The target is a soluble P-type ATPase from Nautiliaceae, and the sequence used here may be a single domain of the protein. The site is a surface where a short helix, several strands and their connecting loops present both nonpolar and charged groups. The binder is a 66-residue minibinder with two helices. All structures and binding effects described here are computed predictions, not measurements.

Target sequence: MKLEIQNVGTIEIKNIVLDFNGTIAKDGRVYEEIKDKIIKLAKNFDIYVLTSDTHGNAKKELSELPVKLQILKTSNHTEEKKEFVENLKNTFAVGNGSNDSLMLKVADIGVCVINDEGVSSKSIINCDILCKSIIDALNLLEYPKRIVATLRG

Starting design: SDALIDRLEALAEAIEAAIEDVRQNGGPAAEERLDALIREFQATKAEGFPEERAARRERRERREQQ

Folding the sequences together gives this model.
């Protein structure tokens, strides 16, 4: 997907990067209402889910979805998420926690989502777009004129 | 530049407080305050960082030429 945005330039998105807990999942369970949207988006994007998955719960929960699970291996998740997004390139990254703040900053489009438990001010400051829900965040990729309207000012 | 960063930090804190207000009290007035703050935050970011936007554009252009 290529976007032409006044005062921003050309952005190309090939990859969606999603944090797991607090972004697409609550209590280790993916929100049911986003599963069909993930399946639809996977037709045009490579989708990655970032998690520590210390108990294998995320792998089991995501097994039926067309996503690539990226297991975080270090104690510094904030830097590890940033490096993953930087190396992947052409990224639309979604998060809400303080350990998402750097990946949202380096993504081609960083989206901070508000969830029931709140949101980190560091991720709010570093994001390009602030959404009230994960559905609204994913809808940006189905209705990309919303991205253009938001970022051009 | 420092004034703009201070403004964004203040808006982020106000948004956090407005989220808590929506969670605790709800109602259309609390939702309208949150929506207004989000709009102000987005407008402030869009207008305020031309040097950062130029640097991000340059990085994207270099990647596409590789």
């Amino acid at each position: 997907m290529k976007l032409e945005i006044q005062n921003v330039g050309t952005i190309e998105i090939k990859n969606i990067v999603l944090d797991f807990n607090g972004t697409i999942a609550k209590d280790g369970r993916v929100y049911e209402e986003i599963k069909d949207k993930i399946i639809k988006l996977a037709k045009n994007f490579d989708i990655y889910v970032l998690t520590s998955d210390t108990h294998g719960n995320a792998k089991k929960e995501l097994s039926e979805l067309p996503v690539k699970l990226q297991i975080l291996k270090t104690s510094n998740h904030t830097e590890e998420k940033k490096e993953f997004v930087e190396n992947l390139k052409n990224t639309f990254a979604v998060g809400n926690g303080s350990n998402d703040s750097l990946m949202l900053k380096v993504a081609d489009i960083g989206v901070c989502v508000i969830n029931d438990e709140g949101v980190s001010s560091k991720s709010i400051i570093n994001c390009d777009i602030l959404c009230k829900s994960i559905i609204d965040a994913l809808n940006l990729l189905e209705y990309p004129k919303r991205i253009v309207a938001t970022l051009r000012g | 530049s420092d004034a703009l960063i201070d403004r964004l930090e203040a808006l982020a804190e106000a948004i956090e407080a407005a989220i808590e207000d929506v969670r605790q009290n709800g109602g259309p007035a609390a939702e309208e305050r949150l929506d207004a703050l989000i709009r102000e935050f987005q407008a402030t970011k869009a207008e305020g960082f031309p040097e950062e936007r130029a640097a991000r554009r340059e990085r994207r252009e270099r990647r596409e030429q590789q």

At the start, binder helix 1 lies against target I114, S121, I124 and I125. Helix 2 runs past target K132, L130 and D128, then on toward D108 and the target's N-terminal segment. Each round edits the template, meaning the best design so far, and is judged against it.

Round 1 combines R23→L in helix 1 with Q42→P in helix 2, and predicted binding is weaker. Binder R23 hydrogen-bonds to the backbone of target D116, whereas leucine only rests against D116 and E117. Binder Q42 hydrogen-bonds to the backbone of target D128, whereas proline only contacts T150. Lost hydrogen bonds and proline's tendency to distort a helix are plausible causes, but the two edits cannot be separated. Neither is kept.

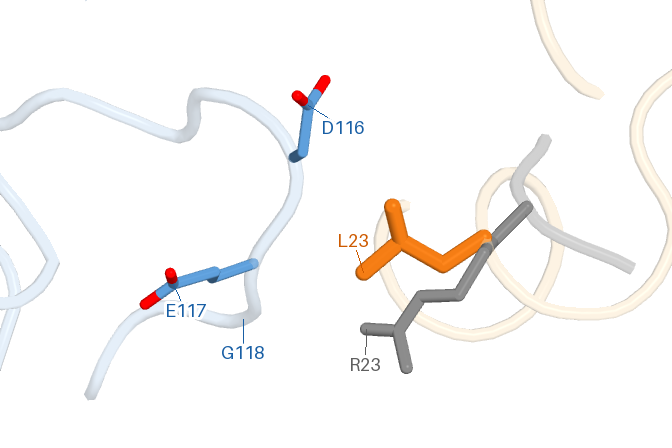
R23→L near target D116, E117 and G118, with the old side chain in gray, the new one in orange and target residues in blue. Here and below, any dashes link polar atoms that lie close in one sampled model; some don't hold up in repeat predictions, and the text doesn't count them.

Round 2 pairs E16→D with E64→I, and the modelled interaction is essentially unchanged. In helix 1, the shorter aspartate gives up the glutamate's hydrogen bonds to target S121 and only grazes V119. At the end of helix 2, isoleucine removes a negative charge from beside target E12 and meets T10. The effects may be small or may cancel, and the template stays.

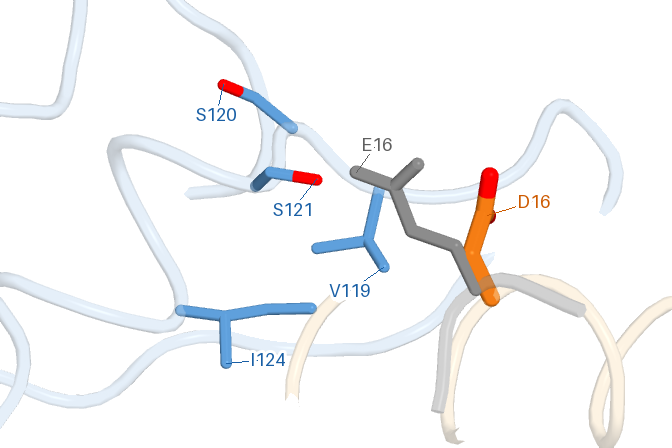
E16→D beside target V119, S121 and I124.

In round 3, E16→M is predicted to be advantageous. The hydrogen bonds to target S121 again disappear, but methionine lies against target V119 and I124. A long, flexible, nonpolar side chain appears to suit this patch better than either acid. The edit enters the template.

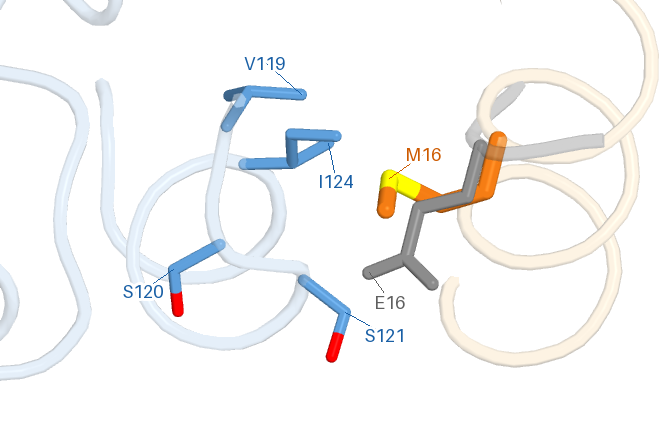
E16→M with target V119, S121 and I124.

With K45→V in round 4, the modelled interaction gets much stronger. The lysine in helix 2 hydrogen-bonds to the backbone of target I125 and C127, while valine simply sits against D128. Nearby, binder F41 gains contact with target L130, and binder A46 with target L151, although some contacts elsewhere lapse. The smaller side chain may let the helix settle more closely and spare the cost of stripping water from a charge. V45 is carried forward.

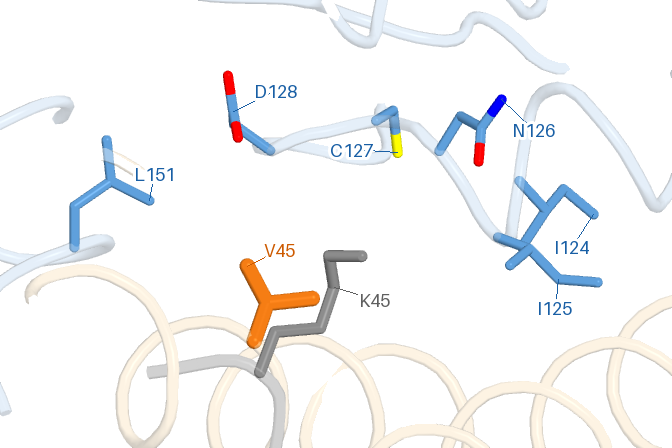
K45→V among target I125, C127, D128 and L151.

Round 5 introduces Q42→Y, which is predicted to be highly damaging. In the current template, binder Q42 hydrogen-bonds to the backbone of both target D128 and L130. Tyrosine retains the bond to L130 and the packing on I129 and T150, but loses the bond to D128, and binder A46 parts from target L151. The ring probably cannot fit this stretch of backbone as the slender amide does. Q42 stays.

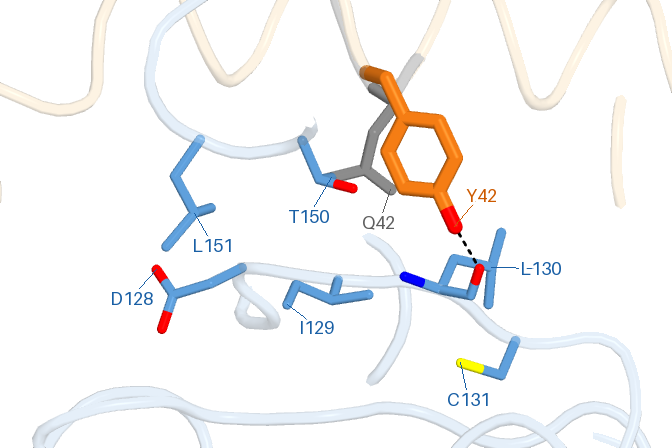
Q42→Y next to target D128, I129, L130 and T150.

Round 6 makes I5→Q and R53→F together, and the design is more likely to bind, by the model. Binder position 5 goes from having no stable contact to brushing target I125. Binder F53 covers target V8, I11 and D108 as the arginine does, but without its salt bridge and hydrogen bond to D108; binder R56 now bonds to that residue's backbone. An aromatic ring on two aliphatic side chains is a reasonable explanation, though neither edit is tested alone. Both join the template.

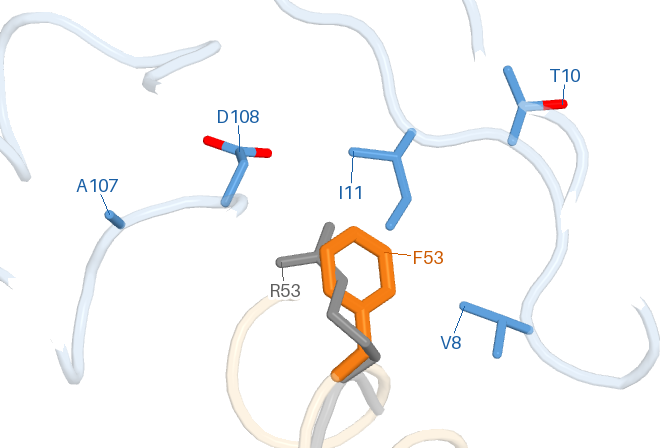
R53→F with target V8, I11 and D108.

F49→Y, in round 7, is predicted to be tolerated, with no clear gain. Either ring at this helix 2 position contacts target V8, I11, D128 and L151. Neighboring contacts shift, but the added hydroxyl finds no partner of its own. The template keeps F49.

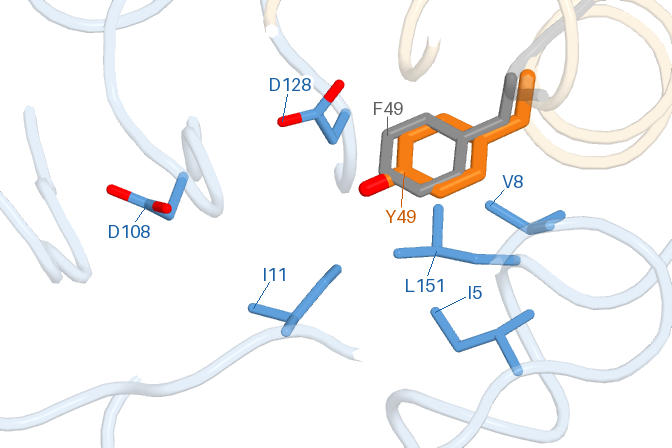
F49→Y among target V8, I11, D128 and L151.

Round 8 combines E52→V and R56→K, leaving predicted binding about the same. Binder position 52 has only marginal contact, with target K105 before and D128 after. Binder K56 preserves the arginine's salt bridge to target D128 and its hydrogen bonds to the backbone of A107 and D108, losing the one to K105. Either positive side chain seems able to serve here. The edits are not adopted.

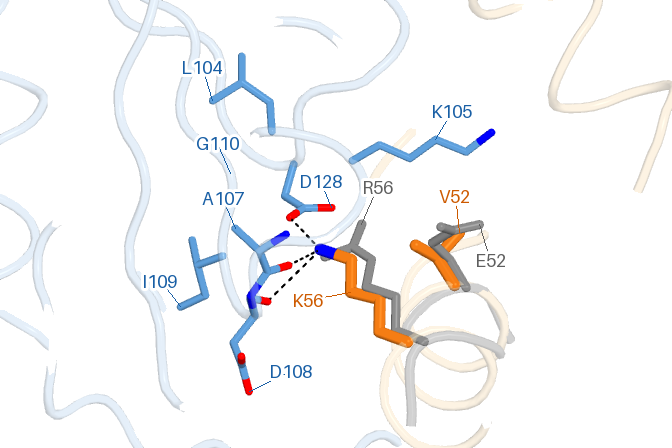
R56→K and E52→V near target K105, A107, D108 and D128.

After F49→K in round 9, predicted binding is far weaker. Lysine forms a salt bridge with target D128 and still reaches V8 and L151, but loses the ring's contact with I11. Binder A46 also separates from target L151. The new ion pair apparently does not repay the cost of placing a charge in a largely nonpolar patch, and F49 remains.

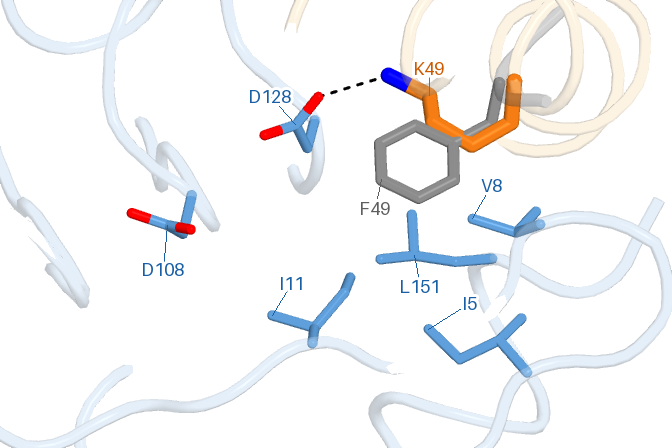
F49→K with target V8, I11, D128 and L151.

Round 10 tests R23→Q, which is predicted to be harmless. In this template, binder R23 only skims target N115, D116 and G118, and glutamine only skims D116. There seems to be little to lose at this edge of the site. The template is unchanged.

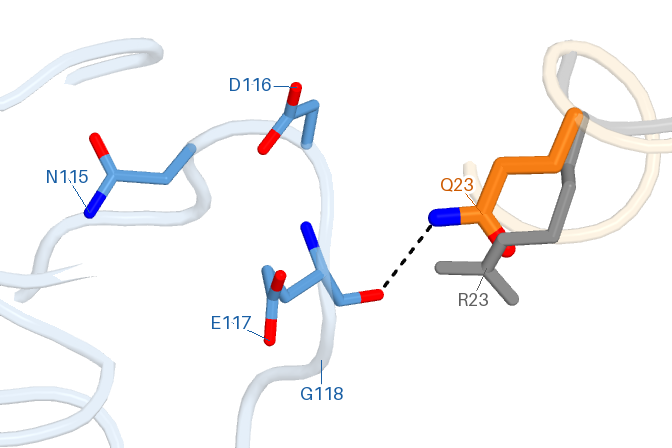
R23→Q beside target N115, D116 and G118.

In round 11, L8→E leaves the modelled interaction much as it is. Both side chains at this helix 1 position lie at the fringe of target I125, so the new charge can probably stay in water. The edit is set aside.

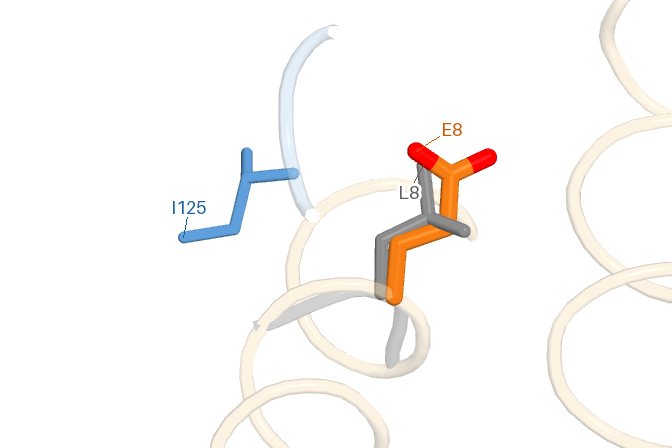
L8→E near target I125.

With L34→F in round 12, the design is about as likely to bind as the template, by the model. The larger side chain in helix 2 turns a glancing contact with target K132 into packing on I114 and K132. However, binder E31 loses its salt bridge to K132, and binder I15 its contact with target L130. Gains and losses may balance, and L34 is retained.

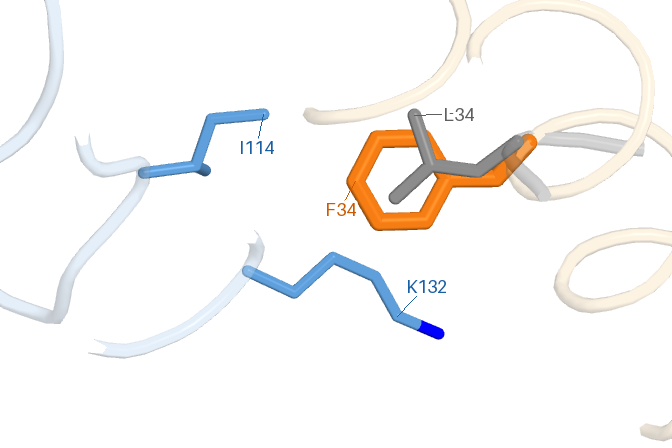
L34→F with target I114 and K132.

Round 13 brings R60→K, which is predicted to be tolerated. Binder R60 forms a salt bridge with target D108 in this template, while lysine makes only faint contact with N90. That bridge, near the end of helix 2, appears to contribute little. The template keeps its arginine.

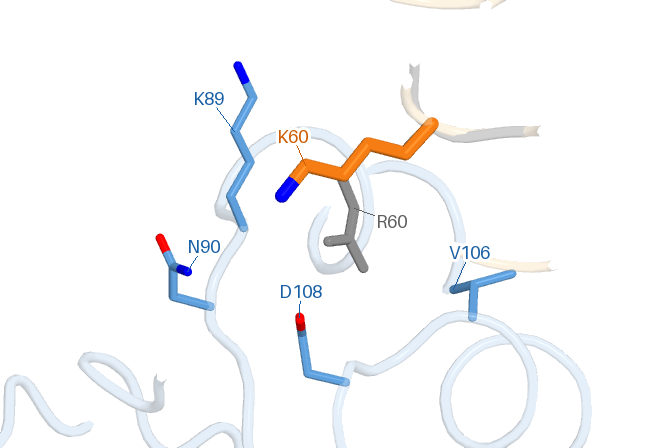
R60→K near target K89, N90 and D108.

F49→V, in round 14, makes no clear difference to predicted binding. Valine keeps only target L151 among the ring's partners, while binder F53 moves from target D108 to D128 and binder E52 pairs with target K105. These adjustments may compensate. Since valine and tyrosine are both accepted, the predicted penalty for lysine more likely reflects its charge than the missing ring. F49 stays in the template.

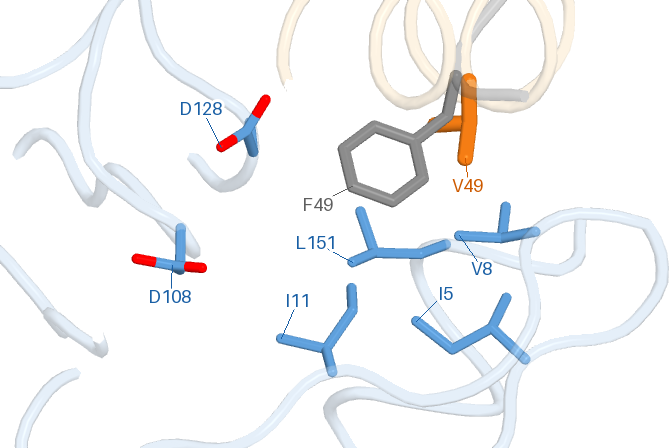
F49→V among target V8, I11, D128 and L151.

In round 15, E9→Q is predicted to be harmless. Binder E9 leans on target I125, and glutamine touches it more lightly. The glutamate has no charged partner on the target, which may explain why neutralizing it matters little. The edit is not carried forward.

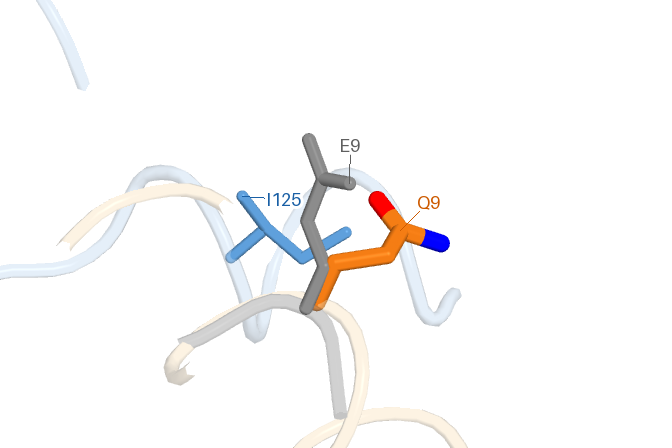
E9→Q beside target I125.

Round 16 joins F41→W with Q42→V, and the modelled interaction gets much weaker. Binder W41 keeps the phenylalanine's contacts with target I124, C127 and L130, extends to D128 and I129, and hydrogen-bonds to the I124 backbone. Binder V42 loses the glutamine's backbone hydrogen bonds and scarcely reaches target T150. Binder I15 and A46 also lose their packing. Removing Q42 is a likely cause given round 5, but crowding by tryptophan cannot be excluded. Both edits are discarded.

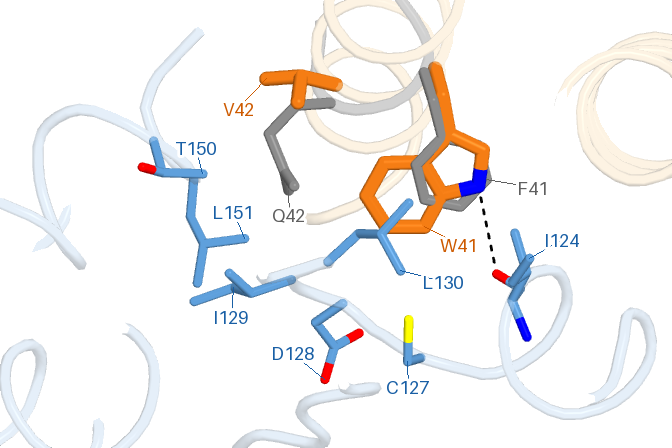
F41→W and Q42→V with target I124, C127, D128, L130 and T150.

R59→H in round 17 leaves predicted binding about level. Histidine hydrogen-bonds to target E86, which binder R59 only brushes. A bond at this margin probably gains little over bonding to water, and the template stands.

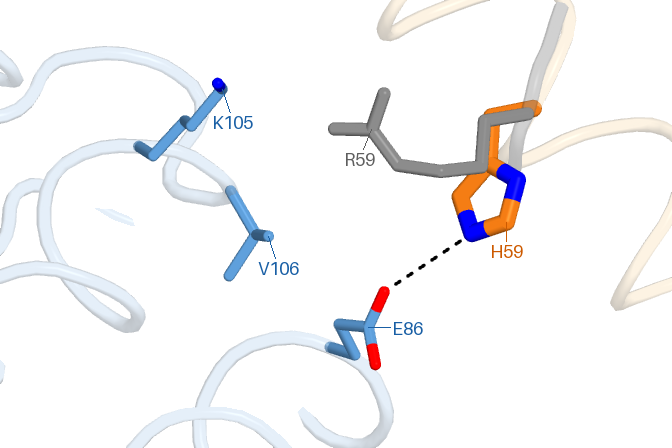
R59→H near target E86, K105 and V106.

Round 18 makes I19→L, which is predicted to be tolerated without benefit. Both isomers rest on target I114, although binder I15 loses contact with target L130 after the edit. Either aliphatic shape appears adequate here, and I19 is retained.

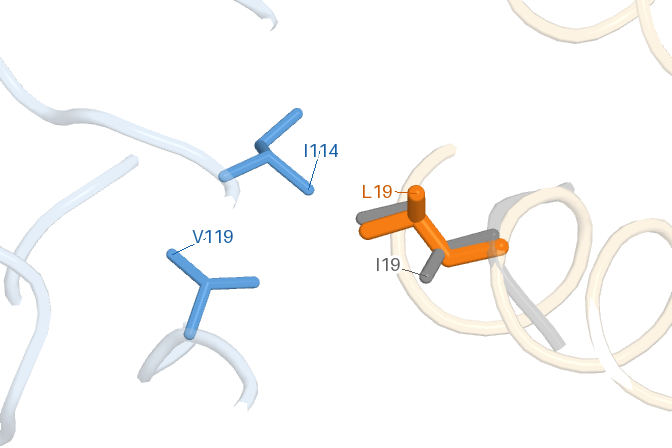
I19→L with target I114 and V119.

The best design overall is the template from round 6, which carries I5→Q, E16→M, K45→V and R53→F. Its predicted binding is much stronger than that of the starting design, and its interface is modelled with confidence.

Final design: SDALQDRLEALAEAIMAAIEDVRQNGGPAAEERLDALIREFQATVAEGFPEEFAARRERRERREQQ

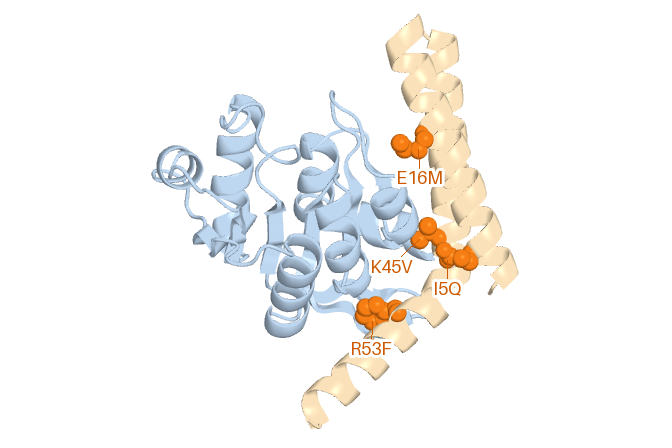
The final complex, with the target in pale blue, the binder in pale orange and side chains that differ from the start as orange spheres.

The predictions favor a binder that covers two nonpolar patches on this target and hydrogen-bonds to the backbone between them. The first patch, target I114, V119, I124, I125 and L130, is covered by binder A12, I15, M16, I19 and F41, with methionine preferred to an acid at position 16. The second, target V8, I11 and L151, is covered by binder A46, F49, P50 and F53. Position 49 accepts uncharged side chains of different sizes, while support for F53 comes only from a paired edit.

Between the patches, the model favors glutamine at binder position 42, bonded to the backbone of target D128 and L130, and a small nonpolar valine at position 45. Arginine or lysine at binder position 56 pairs with target D128. Binder E31 and D35 pair with target K132, though neither is edited directly. Peripheral binder positions 8, 9, 23, 59 and 60 accept the substitutions tried singly, without predicted gain.

The predictions argue against lysine at binder positions 45 and 49, even though it makes polar contacts at both. They also argue against replacing binder Q42: every design lacking it has weaker predicted binding, although only tyrosine is tested alone.